Scientist: The target is the PqqA binding protein from Klebsiella pneumoniae.

Target sequence: MQKTSIVAFRRGYRLQWEAAQESHVILYPEGMAKLNETAAAILELVDGRRDVAAIIAMLNERFPEAGGVDDDVIEFLQIACQQKWITCREPE

Starting minibinder: SIEFLIFRLRKLVTALKLAIRILGDRPDLQRQIRKFLREAQEILEAVESGEMSEADLIRRMKRLKRRVRRFFRKNNITDPEVYLNMLF

Computed backbone of the complex, before any changes:
């Protein structure tokens, strides 16, 4: 996972607020995965057009008290890709 | 705020405890993760007693998280719930 990588939800996967869970979830045909507020904030910025650098910049602006979120975002998106929630591609 | 950072540090403690539980068949990995857990708890104690500045807390948390992530990557620990609890 590079800062130049572009990330998108895998086909059939989406981010959704679930009132019964009082949280955001990743929803897919066979189930769901519960998220916390921080994971939801990251995944809300995944649109298949932004690269990871843009996502990091937006989150650093939103959460300045965290003191830099670069490593957190990169590692989480790598795990999300390994879990097949998202795909990543390199721009040409 | 210092309160936000304390909350995030408590989540790191939760992540390390969860990782230990998941790795019940790997006492070698559990031993190293317990060392990380002990370090996280020491940082938490220092900041809650007023002995640590906000800047020092950020620096200590980032350094510890970097070491934890390197260890997890080396040992193929990929559980999503663990990583959720390590987020900012």
């Amino acid at each position: 996972m590079q800062k130049t990588s572009i990330v998108a939800f895998r086909r059939g996967y989406r981010l959704q607020w679930e009132a019964a869970q009082e949280s955001h979830v990743i929803l897919y045909p066979e189930g769901m995965a519960k998220l916390n507020e921080t994971a939801a904030a990251i995944l809300e910025l995944v649109d298949g057009r932004r690269d990871v650098a843009a996502i990091i910049a937006m989150l650093n602006e939103r959460f300045p008290e965290a003191g830099g979120v670069d490593d957190d975002v990169i590692e989480f998106l790598q795990i999300a890709c390994q879990q097949k929630w998202i795909t990543c591609r390199e721009p040409e | 705020s210092i309160e936000f950072l304390i909350f995030r540090l408590r989540k790191l403690v939760t992540a390390l405890k969860l990782a230990i539980r998941i790795l019940g068949d790997r006492p070698d990995l559990q031993r190293q993760i317990r060392k990380f857990l002990r370090e996280a708890q020491e940082i938490l104690e220092a900041v809650e007693s007023g002995e640590m500045s906000e800047a020092d807390l950020i620096r200590r948390m980032k350094r510890l998280k970097r070491r934890v992530r390197r260890f997890f990557r080396k040992n193929n620990i990929t559980d999503p719930e663990v990583y959720l609890n390590m987020l900012f």

Colleague: All the structures and binding outcomes here are predicted rather than measured.

Scientist: With the starting design as the template, what does F88P do at the binder's C-terminus?

Colleague: Predicted affinity falls sharply. F88 nestles among the target's T38, I42, L59, F63, A66, V69 and D72, and its backbone hydrogen-bonds to T38 and D72. The proline cannot be placed reliably, so its contacts are unknown. It lacks both the aromatic ring and a backbone NH, and either loss could matter.

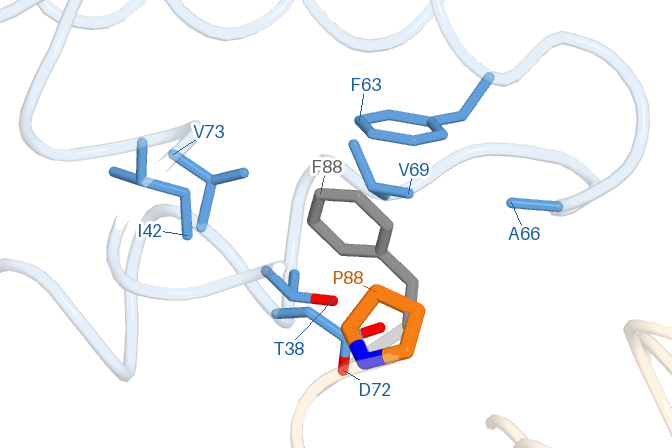
F88P, with the old side chain in gray, the new one in orange, and target residues including T38, I42, F63 and D72 in blue. The close-ups each come from a single predicted structure, whose polar contacts are dashed; some don't hold up in repeat predictions, and the text doesn't count them.

Scientist: What about L84Q, in the binder's fourth helix?

Colleague: That mutant is a far better predicted binder and becomes the template. Leucine rests against the target's F76 and makes a backbone hydrogen bond to N36. Glutamine keeps both, adds hydrogen bonds to the target backbone at K34 and N36, and fits against L35, N36 and A39. Its amide probably helps by pairing with exposed backbone groups, which leucine's side chain cannot do. Elsewhere, binder T78 gains a backbone hydrogen bond to target Q83, while binder K62 loses contact with target G68.

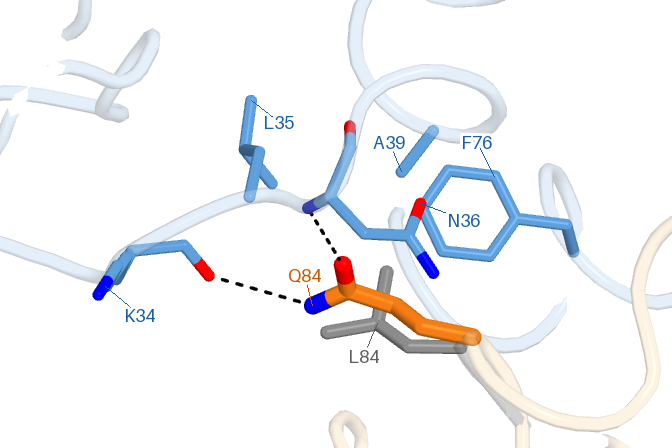
L84Q beside target residues K34, L35, N36, A39 and F76.

Scientist: And F4Y, in the first helix?

Colleague: The modelled interface improves, so Y4 joins Q84 in the template. Both rings lie against the target's E65 and A66, and the added hydroxyl shows no new hydrogen bond. The contacts don't explain this gain.

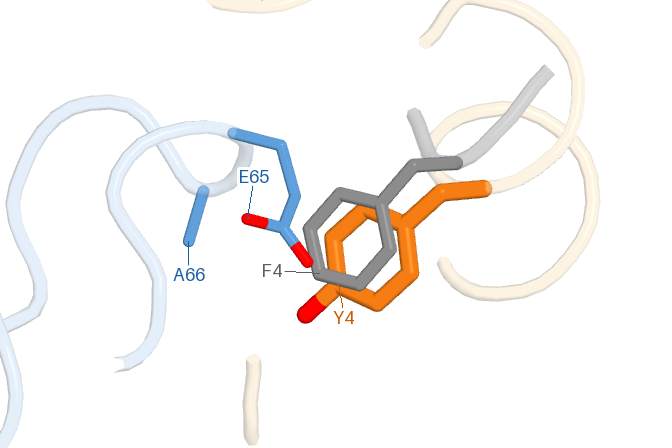
F4Y with target residues E65 and A66.

Scientist: How does K65H fare in the third helix?

Colleague: Predicted affinity is about the same, and the template keeps lysine. K65 forms a salt bridge with the target's D72, whereas the shorter, mostly neutral histidine finds no lasting partner. Binder K62 also loses its hydrogen bond to the backbone of target G67. Neither interaction seems essential.

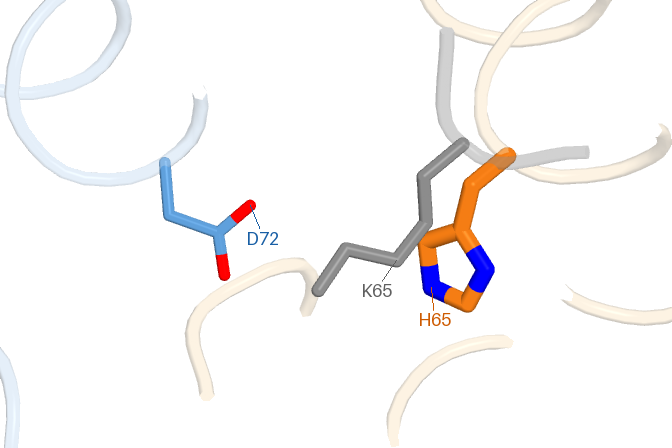
K65H near target residue D72.

Scientist: Suppose we remove a hydroxyl in the fourth helix, with Y83F.

Colleague: The mutant is predicted to bind about as well, so Y83 stays. Either ring leans on the target's E75 and I79, which suggests that the ring supplies the contact and the hydroxyl adds little.

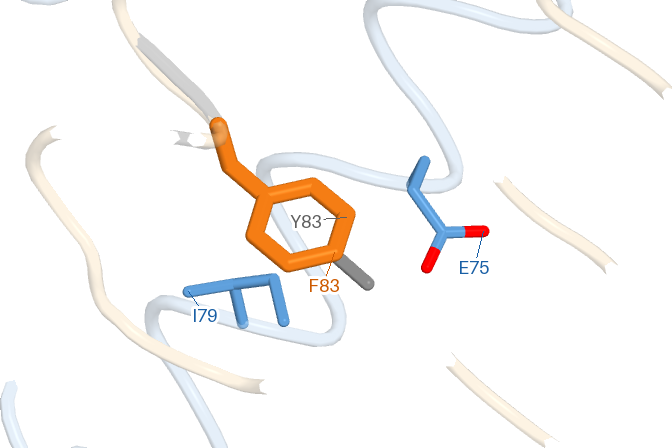
Y83F alongside target residues E75 and I79.

Scientist: Back at binder position 65, what does K65L do?

Colleague: The modelled interface holds level, and the edit isn't kept. Leucine gives up the salt bridge to target D72 without settling against anything else. Binder K62 again loses its bond to target G67, while binder R69 gains a salt bridge to target E75. That might compensate, but histidine is tolerated without it, so the simpler reading is that K65's bridge contributes little.

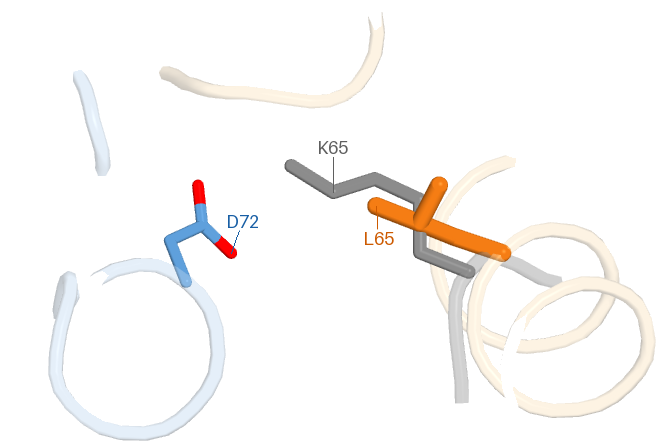
K65L with target residue D72.

Scientist: What happens with I58Y, earlier in that helix?

Colleague: Expected binding hardly moves, and I58 remains. Isoleucine touches the target's loop at G67, while tyrosine hydrogen-bonds to that residue's backbone. Meanwhile binder K62 loses its own bond to G67, and the salt bridge to target E75 passes from binder R73 to R69. It looks like an exchange of similar interactions with no net benefit.

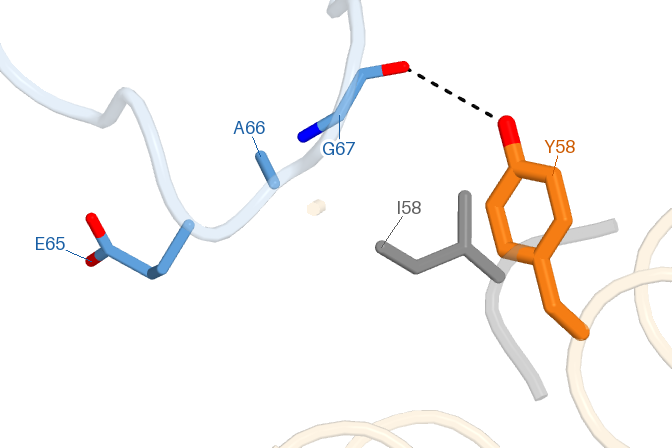
I58Y near target residues E65, A66 and G67.

Scientist: And an aromatic ring at binder position 84, Q84F?

Colleague: That is expected to be a much weaker binder, so the template retains glutamine. Phenylalanine contacts the target's L35, A39, F76 and W85 and preserves the backbone hydrogen bond to N36. What disappears is the side-chain bonding to the backbone of K34 and N36. Since leucine and phenylalanine both fall well short of glutamine, this site appears to reward those polar bonds more than hydrophobic bulk.

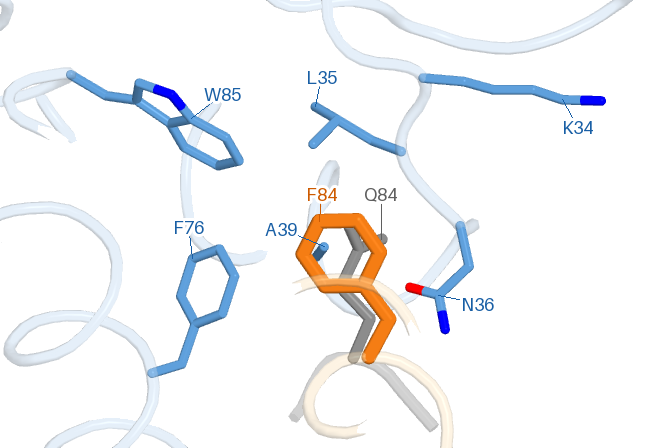
Q84F among target residues K34, L35, N36, A39, F76 and W85.

Scientist: What does R8Y do in the first helix?

Colleague: It leaves predicted affinity essentially unchanged and isn't carried forward. Arginine has no consistent contact with the target. Tyrosine hydrogen-bonds to target D72, and binder K11 picks up a bond to target T38. New hydrogen bonds often only replace bonds to water, which may be the case here.

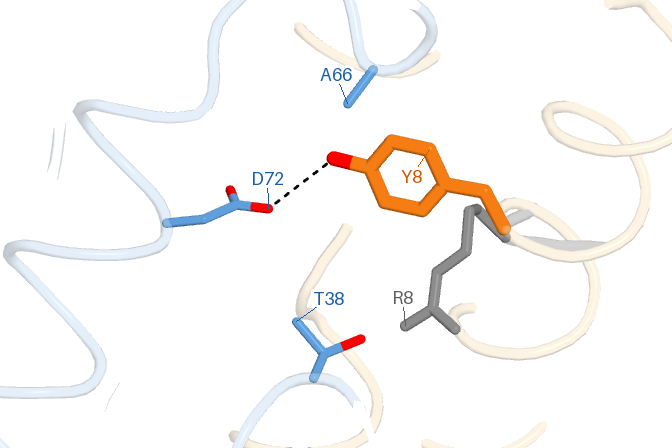
R8Y with target residues T38, A66 and D72.

Scientist: How about the same substitution in the third helix, R69Y?

Colleague: Predicted affinity rises, and this mutant becomes the template. Arginine forms a salt bridge with the target's D72 and rests against E75. Tyrosine lies along D71, D72 and E75 and hydrogen-bonds to D72. Although the patch is acidic, a ring that covers the helix surface while offering a hydroxyl seems to suit it better than a flexible positive charge. The gain comes despite binder T78 losing its backbone bond to target Q83.

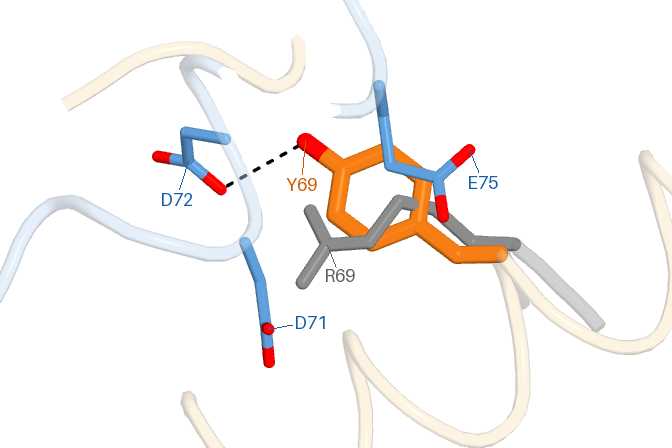
R69Y beside target residues D71, D72 and E75.

Scientist: What about L87F, in the binder's terminal loop?

Colleague: The modelled interface deteriorates badly, and leucine stays. L87 sits among the target's T38, A39, I42, D72 and F76. Phenylalanine reaches most of these but loses T38. Nearby, binder P80 parts from target I79, and binder Q84 from target F76. The ring is probably too large or too rigid for the space and disturbs the neighbouring segment.

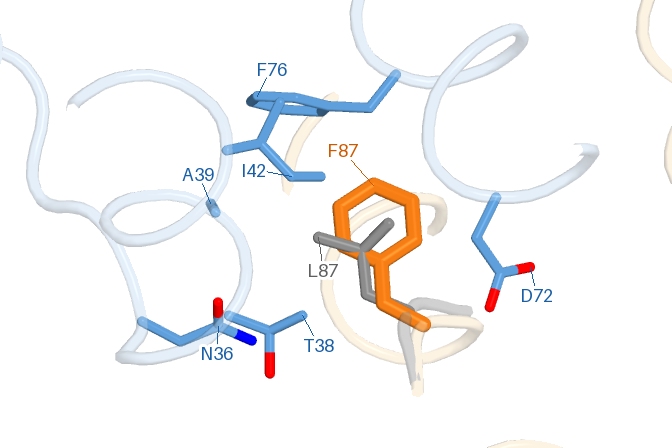
L87F among target residues N36, T38, A39, I42, D72 and F76.

Scientist: How does K62R compare, in the third helix?

Colleague: It is a comparable predicted binder, so the template is unchanged. Lysine and arginine each donate a hydrogen bond to the backbone of target G67. Both are long and positively charged, and they apparently do the same job.

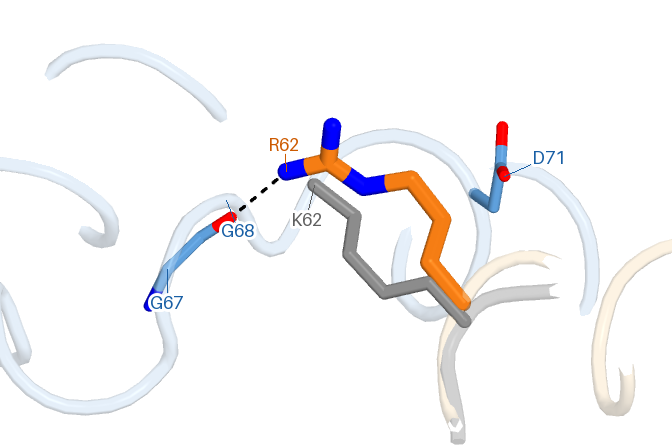
K62R near target residues G67, G68 and D71.

Scientist: And N85Q, in the fourth helix?

Colleague: There is no real change in predicted binding, and N85 is retained. Asparagine only grazes the target's N36, and glutamine does no more despite its extra reach.

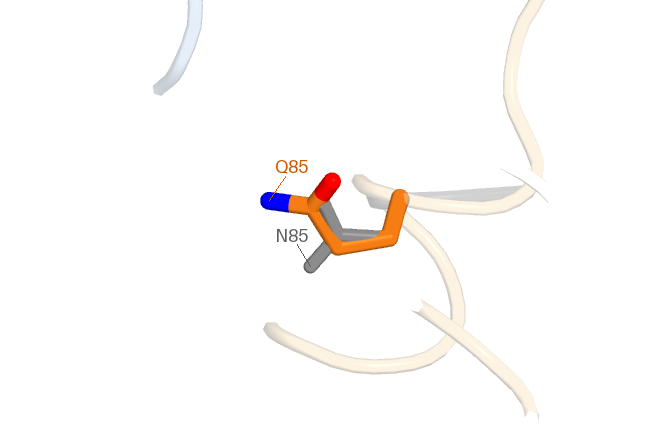
N85Q on the binder, with no target residue close enough to be drawn.

Scientist: What comes of P80V, in the same helix?

Colleague: The mutant is expected to bind much like the template, which keeps proline. P80 meets the target's I79, Q83 and W85. Valine holds on to Q83 and W85 but not I79, and binder Q84 loses touch with target F76. Another small nonpolar side chain seems adequate. The same losses accompany L87F, so they are unlikely to account for that mutant's decline by themselves.

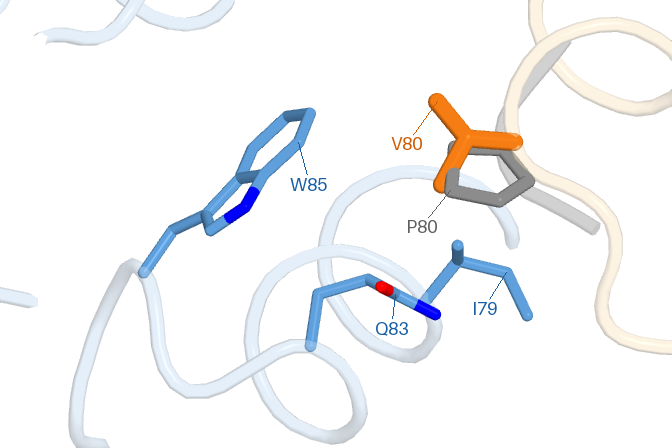
P80V with target residues I79, Q83 and W85.

Scientist: What if binder position 85 becomes hydrophobic, with N85L?

Colleague: Predicted affinity stays about level, and the edit is set aside. Leucine, like both amides, merely brushes target N36. This position probably lies too far toward the edge of the interface for these differences to count.

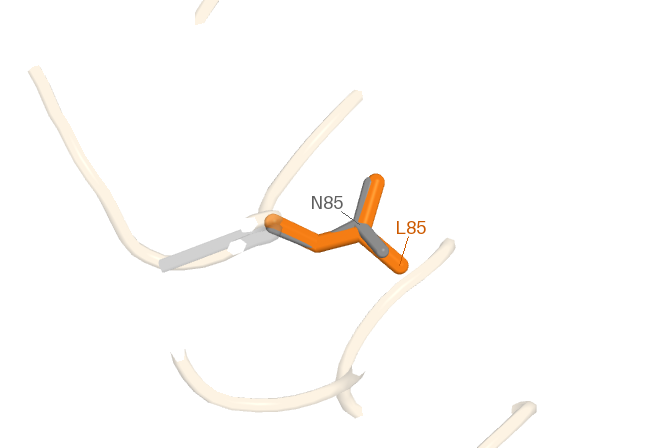
N85L on the binder, with no target residue near enough to show.

Scientist: Returning to the C-terminus, how does F88I do?

Colleague: It is predicted to bind worse, so F88 stays. Isoleucine still contacts the target's T38, F63, A66 and V69 and keeps the backbone hydrogen bond to D72. It loses the packing against I42, L59 and D72, along with the backbone bond to T38. The shorter, branched side chain seems to fill the pocket only partly, though the penalty is milder than with proline.

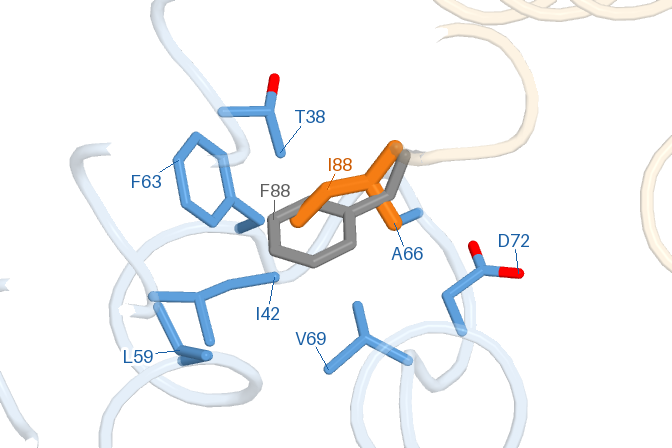
F88I among target residues T38, I42, L59, F63, A66, V69 and D72.

Scientist: And L5M, in the first helix?

Colleague: The modelled interface is neither better nor worse, and leucine remains. Both side chains make only glancing contact with the target's E65, so methionine's flexibility presumably has little to work with.

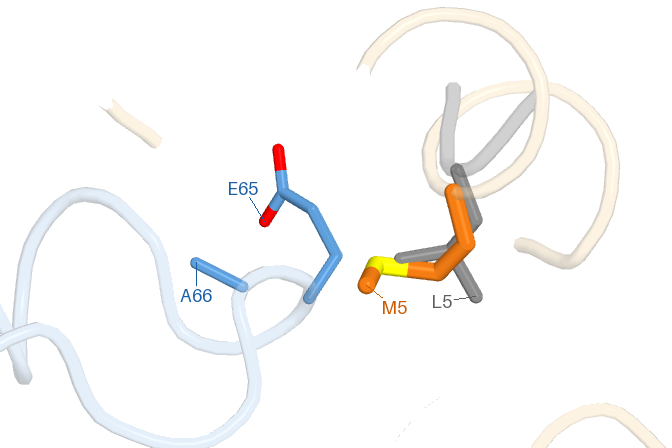
L5M near target residues E65 and A66.

Scientist: Which design comes out best overall?

Colleague: The template carrying F4Y, R69Y and L84Q. It is predicted to bind far better than the starting design, and its interface is modelled with confidence.

Its sequence is: SIEYLIFRLRKLVTALKLAIRILGDRPDLQRQIRKFLREAQEILEAVESGEMSEADLIRRMKRLKRRVYRFFRKNNITDPEVYQNMLF

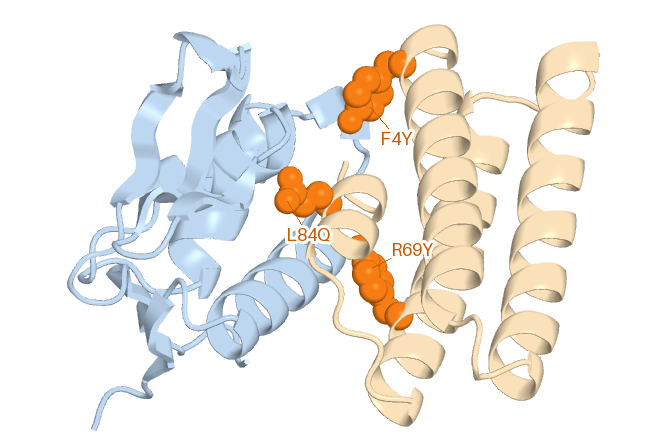
The whole final complex, with the target in pale blue, the binder in pale orange, and the side chains changed by F4Y, R69Y and L84Q as orange spheres.

Scientist: So what does this target want from a binder?

Colleague: The predictions favor an interface anchored by binder positions 84, 87 and 88. Glutamine suits 84, where its amide can bond to the target backbone at K34 and N36. Leucine suits 87, between target T38, A39, I42 and F76. Phenylalanine suits 88, reaching into the hydrophobic pocket lined by target I42, L59, F63 and V69 while its backbone bonds to T38 and D72.

Around that anchor, they favor tyrosine at binder position 69, lying along the target's acidic D71, D72 and E75, and tyrosine at 4, for reasons the contacts leave open. Binder positions 5, 8, 58, 62, 65, 80, 83 and 85 tolerate the edits tried without benefiting, so an extra hydrogen bond or salt bridge is no guarantee of higher predicted affinity.

What the predictions argue against is leucine or phenylalanine in place of the amide at 84, a bulky ring at 87, and isoleucine or especially proline at 88. At the anchor, hydrophobicity alone seems insufficient, and each side chain needs the shape and bonding groups that match its site.